Researcher: The binder covers a surface of a DUF6668 family protein from Corynebacterium, made largely of loops, with neighbouring helices and strands at its edges. Here are the sequences.

Target: MPATFAPAFWLVAAHGGAGVTTLERFWLPAADASRTWPQEDDSTACVVVARSTKAGLEAAGQTILNDTGAANIVGLVVVADVPGKLPKDLMHKLRMLEEQLPVWRIGYLPKLRLVDEEQLASWQPGDEIDTSRKAKKLGLDERVPAQVVRVGDEIFTTVRAHRDQSATAQDS

Starting minibinder, 68 residues: NLEEAIERLLERIYEYLADKLEEYVREGPPPAEFRERLREFLEWAIELFERHGRTEEAEVARRILERV

How do they fit together?

Modeller: Every structure and outcome here is computed from a predicted interface, and none is measured. The binder's first helix runs from target Trp10 past Leu28 to the loop around Asp127. Its second returns from that loop past target Phe156 to Pro7. Replacements are always in the binder, and each variant is compared with the parent sequence, the best design so far.

Researcher: Assuming the K20M/P31E variant were built, would it beat the parent sequence at binding the target?

Modeller: Probably not; it is predicted to fall far short. Binder Lys20 forms a salt bridge with target Asp127, which uncharged methionine cannot keep. Glu31 gains a backbone hydrogen bond to target Glu128, but brings negative charge where proline makes a neutral contact. Either could hurt at this acidic loop.

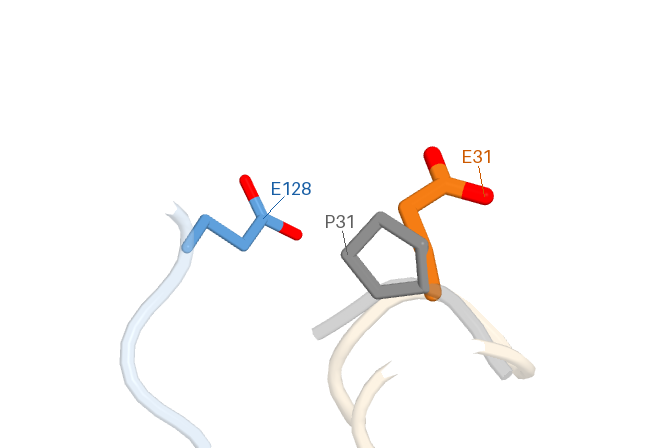
P31E beside target Glu128, with the old side chain gray, the new one orange and target residues blue. Here and below, any dashes link polar atoms that lie close in one sampled model; the discussion ignores those that don't recur across predictions.

Researcher: Does F34Y/F41V strengthen or weaken the complex?

Modeller: It is predicted to weaken it greatly, leaving no reliable binding pose. Binder Phe34 lies along target residues 126 to 128, while Phe41 spans target Leu28, Pro29, Gln124, Pro125 and Phe156. Valine may be too small to bridge those, though the pair doesn't isolate it.

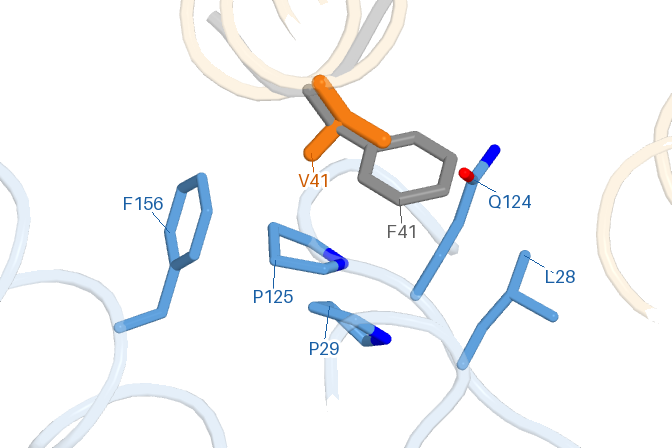
F41V among target Leu28, Pro29, Gln124, Pro125 and Phe156.

Researcher: What is the expected binding outcome of R12D/K20L?

Modeller: Probably much diminished binding, with no dependable placement. Binder Arg12 hydrogen bonds to target Ser122 and the backbone of Glu24 and Arg25. Short, acidic aspartate is unlikely to do that, and Leu20 cannot form the salt bridge to target Asp127.

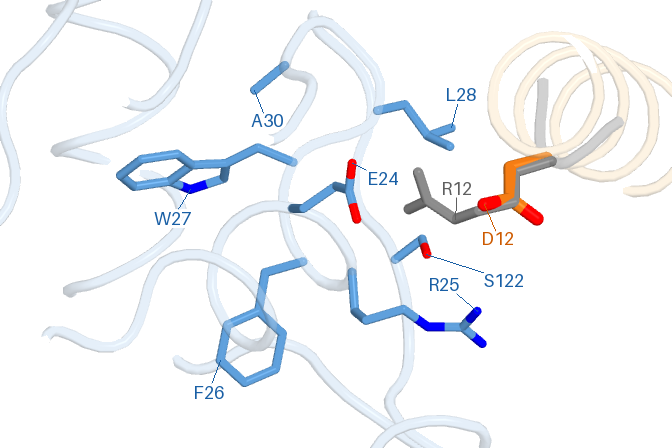
R12D, overlaid on the parent pose, near target Glu24, Arg25, Leu28 and Ser122.

Researcher: Would E40D/W44F outdo the parent sequence?

Modeller: Most likely, yes, by the predictions. Binder Asp40 rests against target Phe156, which the longer glutamate only grazes. Phe44 keeps tryptophan's contacts with target Pro7 and Ala8 but gives up Pro29, and binder Glu47 gains a salt bridge to target Arg163. The smaller side chains may seat the helix better. Both join the parent sequence.

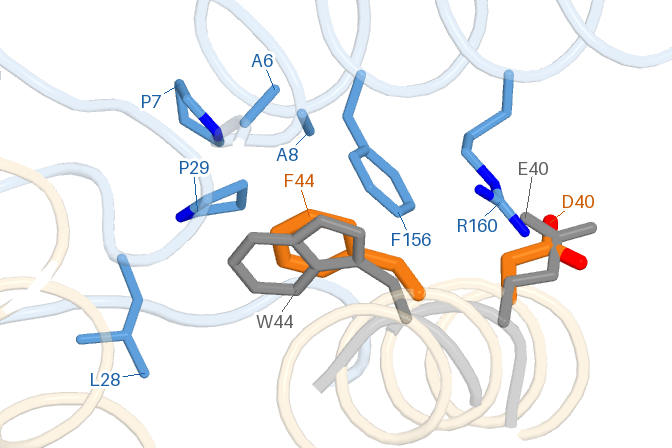
E40D/W44F near target Pro7, Ala8, Pro29, Phe156 and Arg160.

Researcher: Does I6V/F44Y tighten or loosen the complex?

Modeller: It loosens it in the model. Binder Val6 keeps target Trp10 but loses isoleucine's reach to Phe5 and Ala6. Tyr44 leaves target Pro7 and touches Phe5, Ala8 and Phe156. Reduced nonpolar cover on this loop could be the cost.

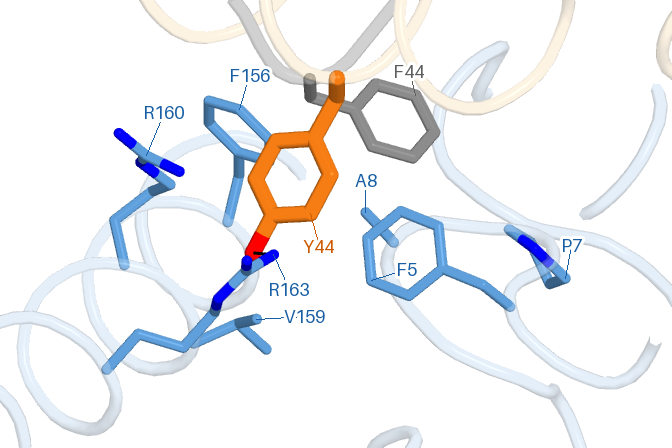
F44Y near target Phe5, Pro7, Ala8 and Phe156.

Researcher: What should we expect from L48Q?

Modeller: Much poorer predicted binding. Binder Leu48 only brushes target Phe5 and Ala6, and glutamine actually makes fuller contact with Phe5. However, binder Ile6 loses target Ala6 and Trp10, and binder Leu2 loses target Ala33. Leucine may help hold the binder's helices in position, an indirect role that a polar side chain could fill poorly.

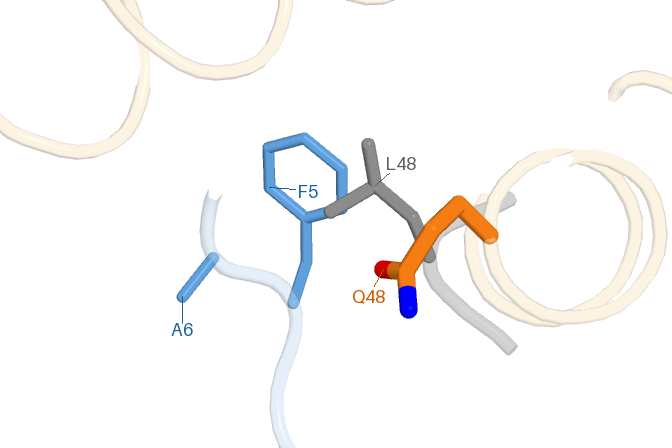
L48Q beside target Phe5 and Ala6.

Researcher: If R37H/L38R were built, would it bind better than the parent sequence?

Modeller: Probably not; it ranks far lower in the predictions. Binder Arg37 forms a salt bridge with target Asp153, hydrogen bonds to Thr157 and touches Pro125 and Phe156. Histidine keeps only Pro125 and a hydrogen bond to Asp153. Arg38 adds a bond to the target Gly126 backbone that leucine cannot make, but binder Leu2 and Ile6 lose contacts at the far end.

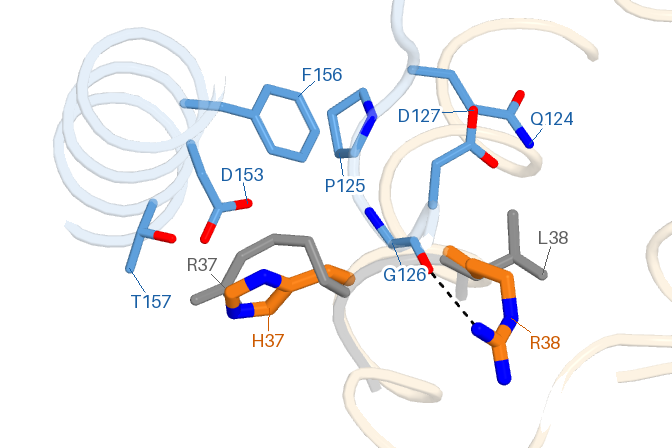
R37H/L38R near target Pro125, Gly126, Asp153 and Thr157.

Researcher: Does R37E strengthen or weaken the complex?

Modeller: It weakens it sharply in the predictions, and no convincing pose emerges. Glutamate puts negative charge where arginine pairs with target Asp153, so repulsion is a plausible cause.

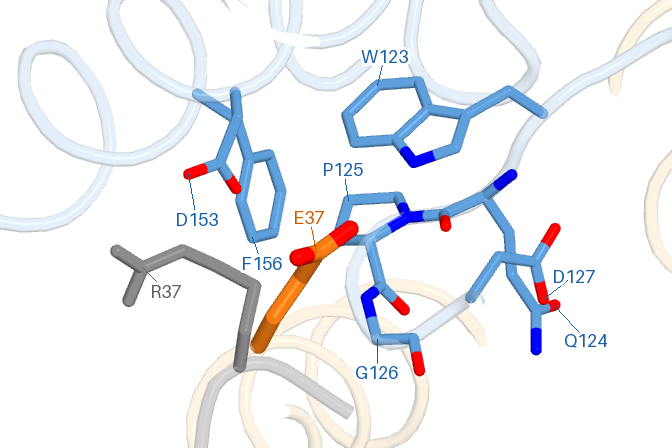
R37E, overlaid on the parent pose, near target Pro125, Asp153 and Phe156.

Researcher: What is the expected outcome of L2W/F41L?

Modeller: Probably far weaker binding, with the binder's position uncertain. Binder Leu2 sits against target Trp10, Ala33 and Thr36, where tryptophan may be too bulky. Leu41 stays hydrophobic but lacks the flat ring that reaches from target Pro29 to Pro125. Either might be responsible.

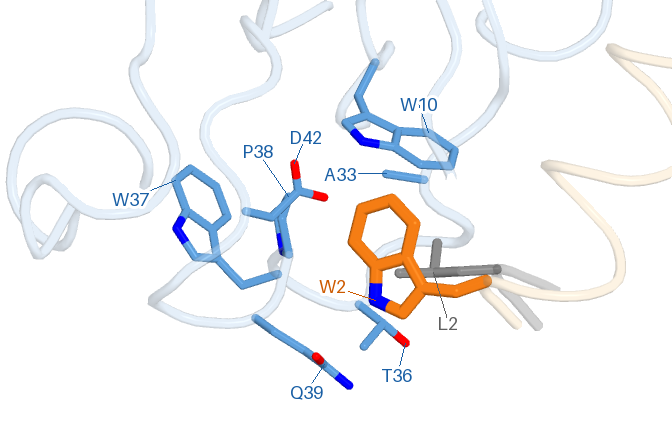
L2W near target Trp10, Ala33 and Thr36.

Researcher: Would D40Q/F41M beat the parent sequence?

Modeller: Probably not; it is predicted to do far worse and has no trustworthy pose. Both binder positions ordinarily touch target Phe156. Glutamine removes a charge, and methionine trades a rigid ring for a flexible chain. Non-aromatic residues at 41 keep appearing in poor variants, though always alongside another replacement.

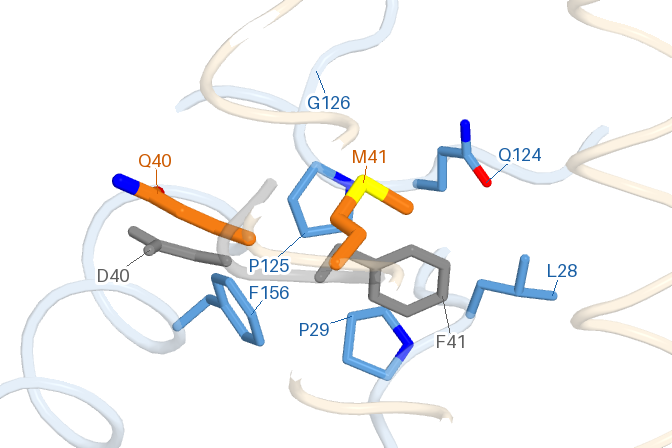
D40Q/F41M, overlaid on the parent pose, near target Pro29, Pro125 and Phe156.

Researcher: Does R37A/D40V make the complex stronger or weaker?

Modeller: Neither, as modelled, so the parent sequence stays. Binder Ala37 keeps only target Pro125, while Val40 touches target Arg160 as well as Phe156. The salt bridge to target Asp153 therefore seems dispensable here, perhaps because valine's nonpolar contact compensates.

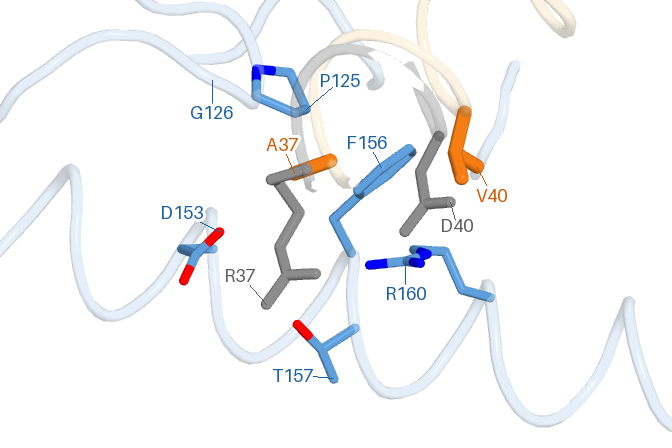
R37A/D40V near target Pro125, Asp153, Phe156 and Arg160.

Researcher: What binding is expected of Y24L/R37N?

Modeller: Probably much reduced binding, without a credible pose. Binder Tyr24 only skims target Gln124, and asparagine cannot reproduce arginine's salt bridge to target Asp153. Since alanine at 37 is tolerated alongside Val40, the missing bridge may not be the whole explanation, and the contacts don't settle it.

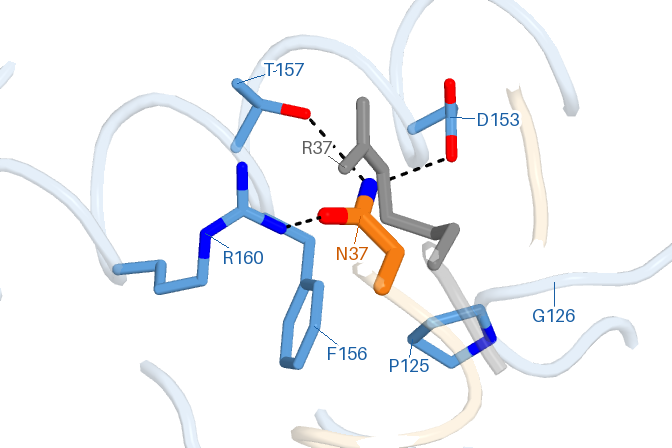
R37N near target Pro125, Asp153, Phe156 and Thr157.

Researcher: Assuming Y16F/E43N were built, would it surpass the parent sequence?

Modeller: Probably not; the predictions put it far behind. Binder Tyr16 hydrogen bonds to target Asp127 and the Ser122 backbone. Phenylalanine still touches target Leu28 and Gln124 but loses both bonds. Position 43 hardly meets target Arg160 before or after, so the missing hydroxyl is the likelier cause.

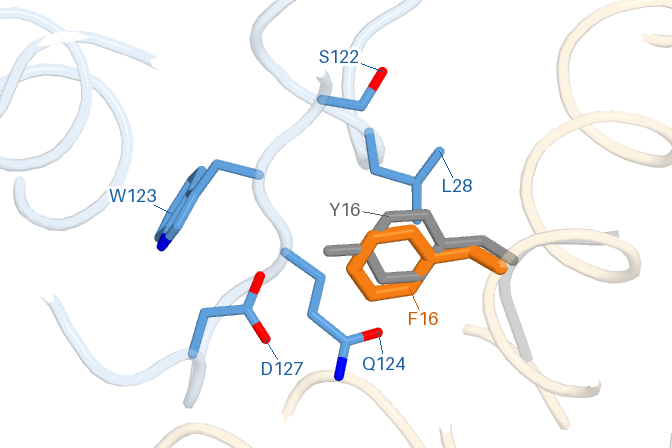
Y16F near target Leu28, Ser122, Gln124 and Asp127.

Researcher: Does F34Y/F41Y strengthen or weaken the complex?

Modeller: It is predicted to strengthen it. Binder Tyr34 keeps phenylalanine's contacts and adds a hydrogen bond to the target Ile129 backbone. Tyr41 gives up target Leu28 but still spans Pro29, Gln124, Pro125 and Phe156. Both are carried forward. Because Tyr34 is accommodated here, valine looks the likelier problem in F34Y/F41V.

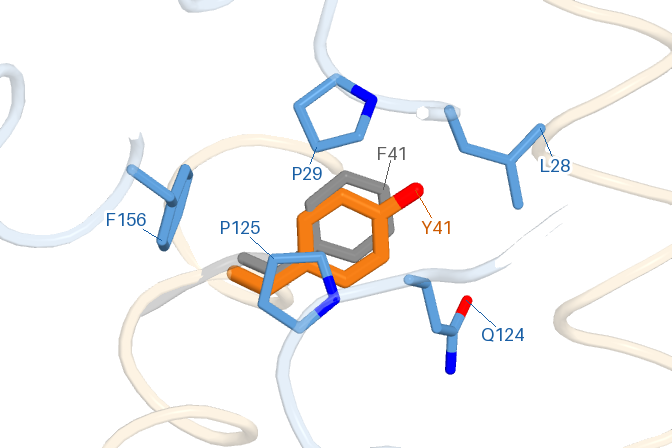
F41Y among target Leu28, Pro29, Gln124, Pro125 and Phe156.

Researcher: What is the expected outcome of L2H/K20L?

Modeller: Probably greatly diminished binding. Binder His2 trades leucine's contact with target Thr36 for Trp10 and a hydrogen bond to the Ala33 backbone. Leu20 loses the salt bridge to target Asp127, and binder Tyr16 loses its bond to target Ser122. Every variant lacking Lys20 fares badly, which suggests it matters, although none changes it alone.

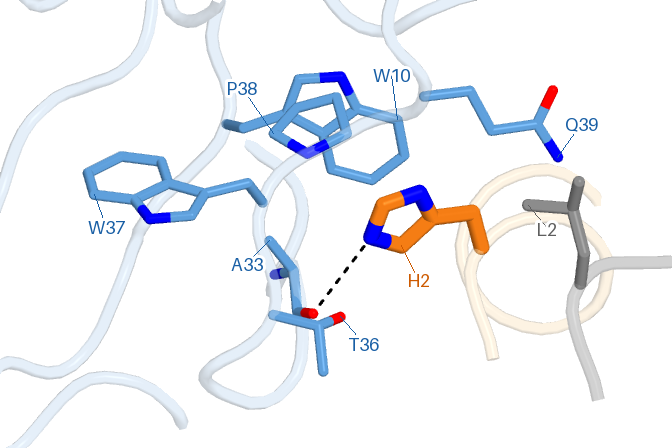
L2H near target Trp10, Ala33 and Thr36, with the parent binder overlaid on the new pose.

Researcher: Would L9Q bind better than the parent sequence?

Modeller: Most likely, yes, according to the model. Binder Leu9 touches target Phe5 in this parent, whereas glutamine lies against Pro7 and hydrogen bonds to the backbone of target Leu28 and Pro29. Its amide probably satisfies backbone groups that leucine can only cover. Binder Ile13 also gains contact with target Leu28. Gln9 joins the parent sequence.

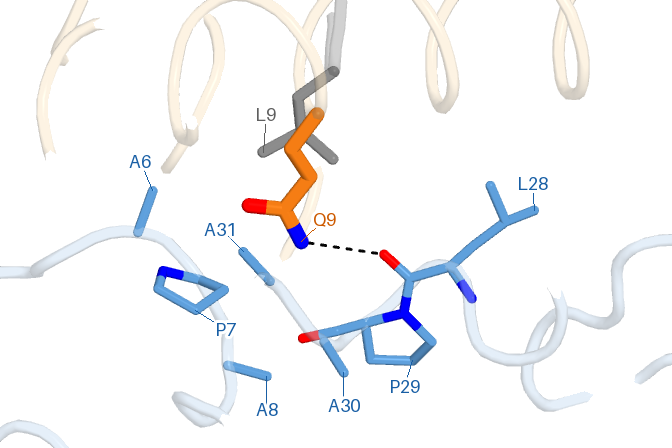
L9Q near target Pro7, Leu28 and Pro29.

Researcher: Does L2R/A5L tighten or loosen the complex?

Modeller: It is predicted to do neither, so it isn't kept. Binder Leu2 and Ala5 both touch target Trp10. Their replacements leave it, Arg2 for target Thr36 and Gln39, and Leu5 for target Arg35 and Thr36. This end of the helix seems able to exchange one set of contacts for another.

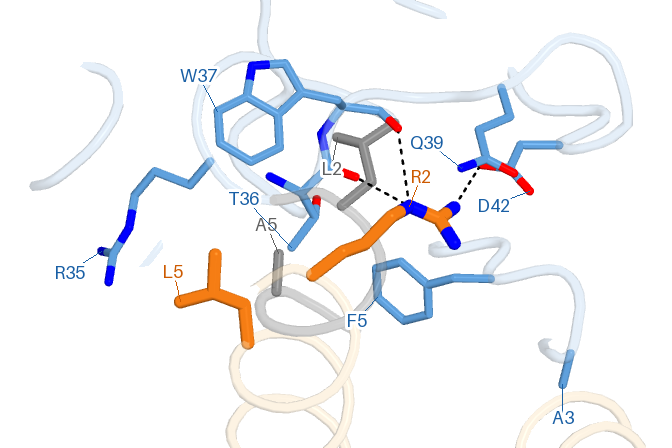
L2R/A5L near target Arg35, Thr36 and Gln39, with the parent binder overlaid on the new pose.

Researcher: What should we expect from Y16Q/Y41F?

Modeller: Probably diminished binding. Binder Gln16 touches target Leu28 and Gln124 but loses tyrosine's hydrogen bonds to Ser122 and Asp127, as phenylalanine does. Phe41 regains target Leu28, while binder Asp40 loses its salt bridge to target Arg160. The result again points to Tyr16, though reverting 41 may contribute.

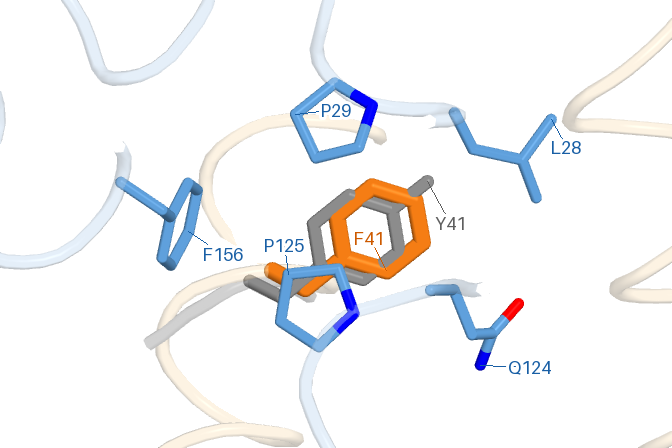
Y41F among target Leu28, Pro29, Gln124, Pro125 and Phe156.

Researcher: Assuming I13S/E43L were built, would it beat the parent sequence?

Modeller: Probably not; it is predicted to fall short. Small, polar Ser13 scarcely reaches target Leu28, which isoleucine covers, and Leu43 has no consistent target contact. Binder Gln9 also loses its bond to target Pro29, and binder Glu47 its salt bridge to target Arg163. Lost nonpolar support may contribute.

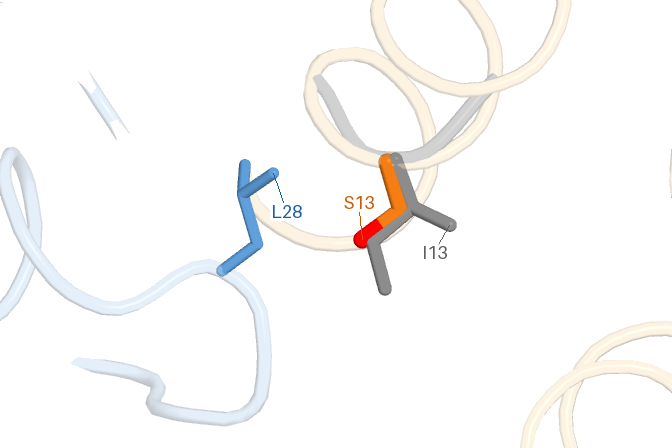
I13S beside target Leu28.

Researcher: Which design comes out best overall?

Modeller: The one carrying L9Q/F34Y/E40D/F41Y/W44F. Its interface is confidently modelled, and its predicted binding is far better than the starting design's.

Final binder: NLEEAIERQLERIYEYLADKLEEYVREGPPPAEYRERLRDYLEFAIELFERHGRTEEAEVARRILERV

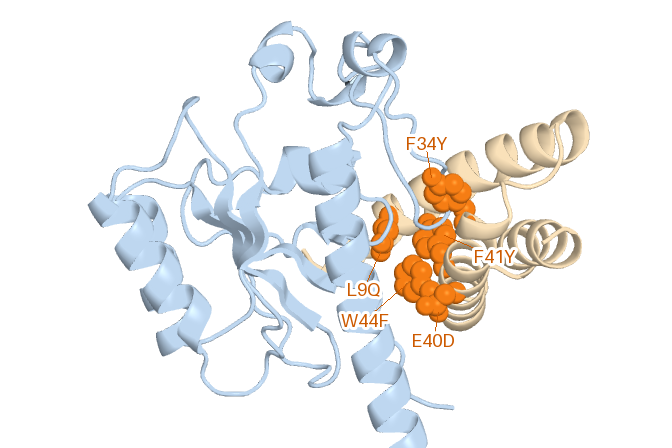
The final complex, with the target pale blue, the binder pale orange and side chains that differ from the start as orange spheres.

Researcher: So what does this target want from a binder?

Modeller: On the binder's first helix, the predictions favor glutamine at 9 and arginine at 12 to bond with exposed target backbone, and a hydrophobic residue at 13 against target Leu28. They favor tyrosine at 16 and lysine at 20, both engaging target Asp127, with isoleucine at 6 against target Trp10.

On the second helix, they favor tyrosine at 34 along the target's acidic loop, an aromatic ring at 41 between target Pro29 and Pro125, and phenylalanine at 44 over target Pro7 and Ala8. Binder Arg37, Asp40 and Glu47 complement target Asp153, Arg160 and Arg163, although alanine at 37 with valine at 40 does about as well.

The predictions argue against glutamate at 37 and glutamine at 48. Less directly, since those replacements come in pairs, they also discourage a non-aromatic residue at 41, acidic residues at 12 or 31, and losing the Tyr16 hydroxyl or the Lys20 charge.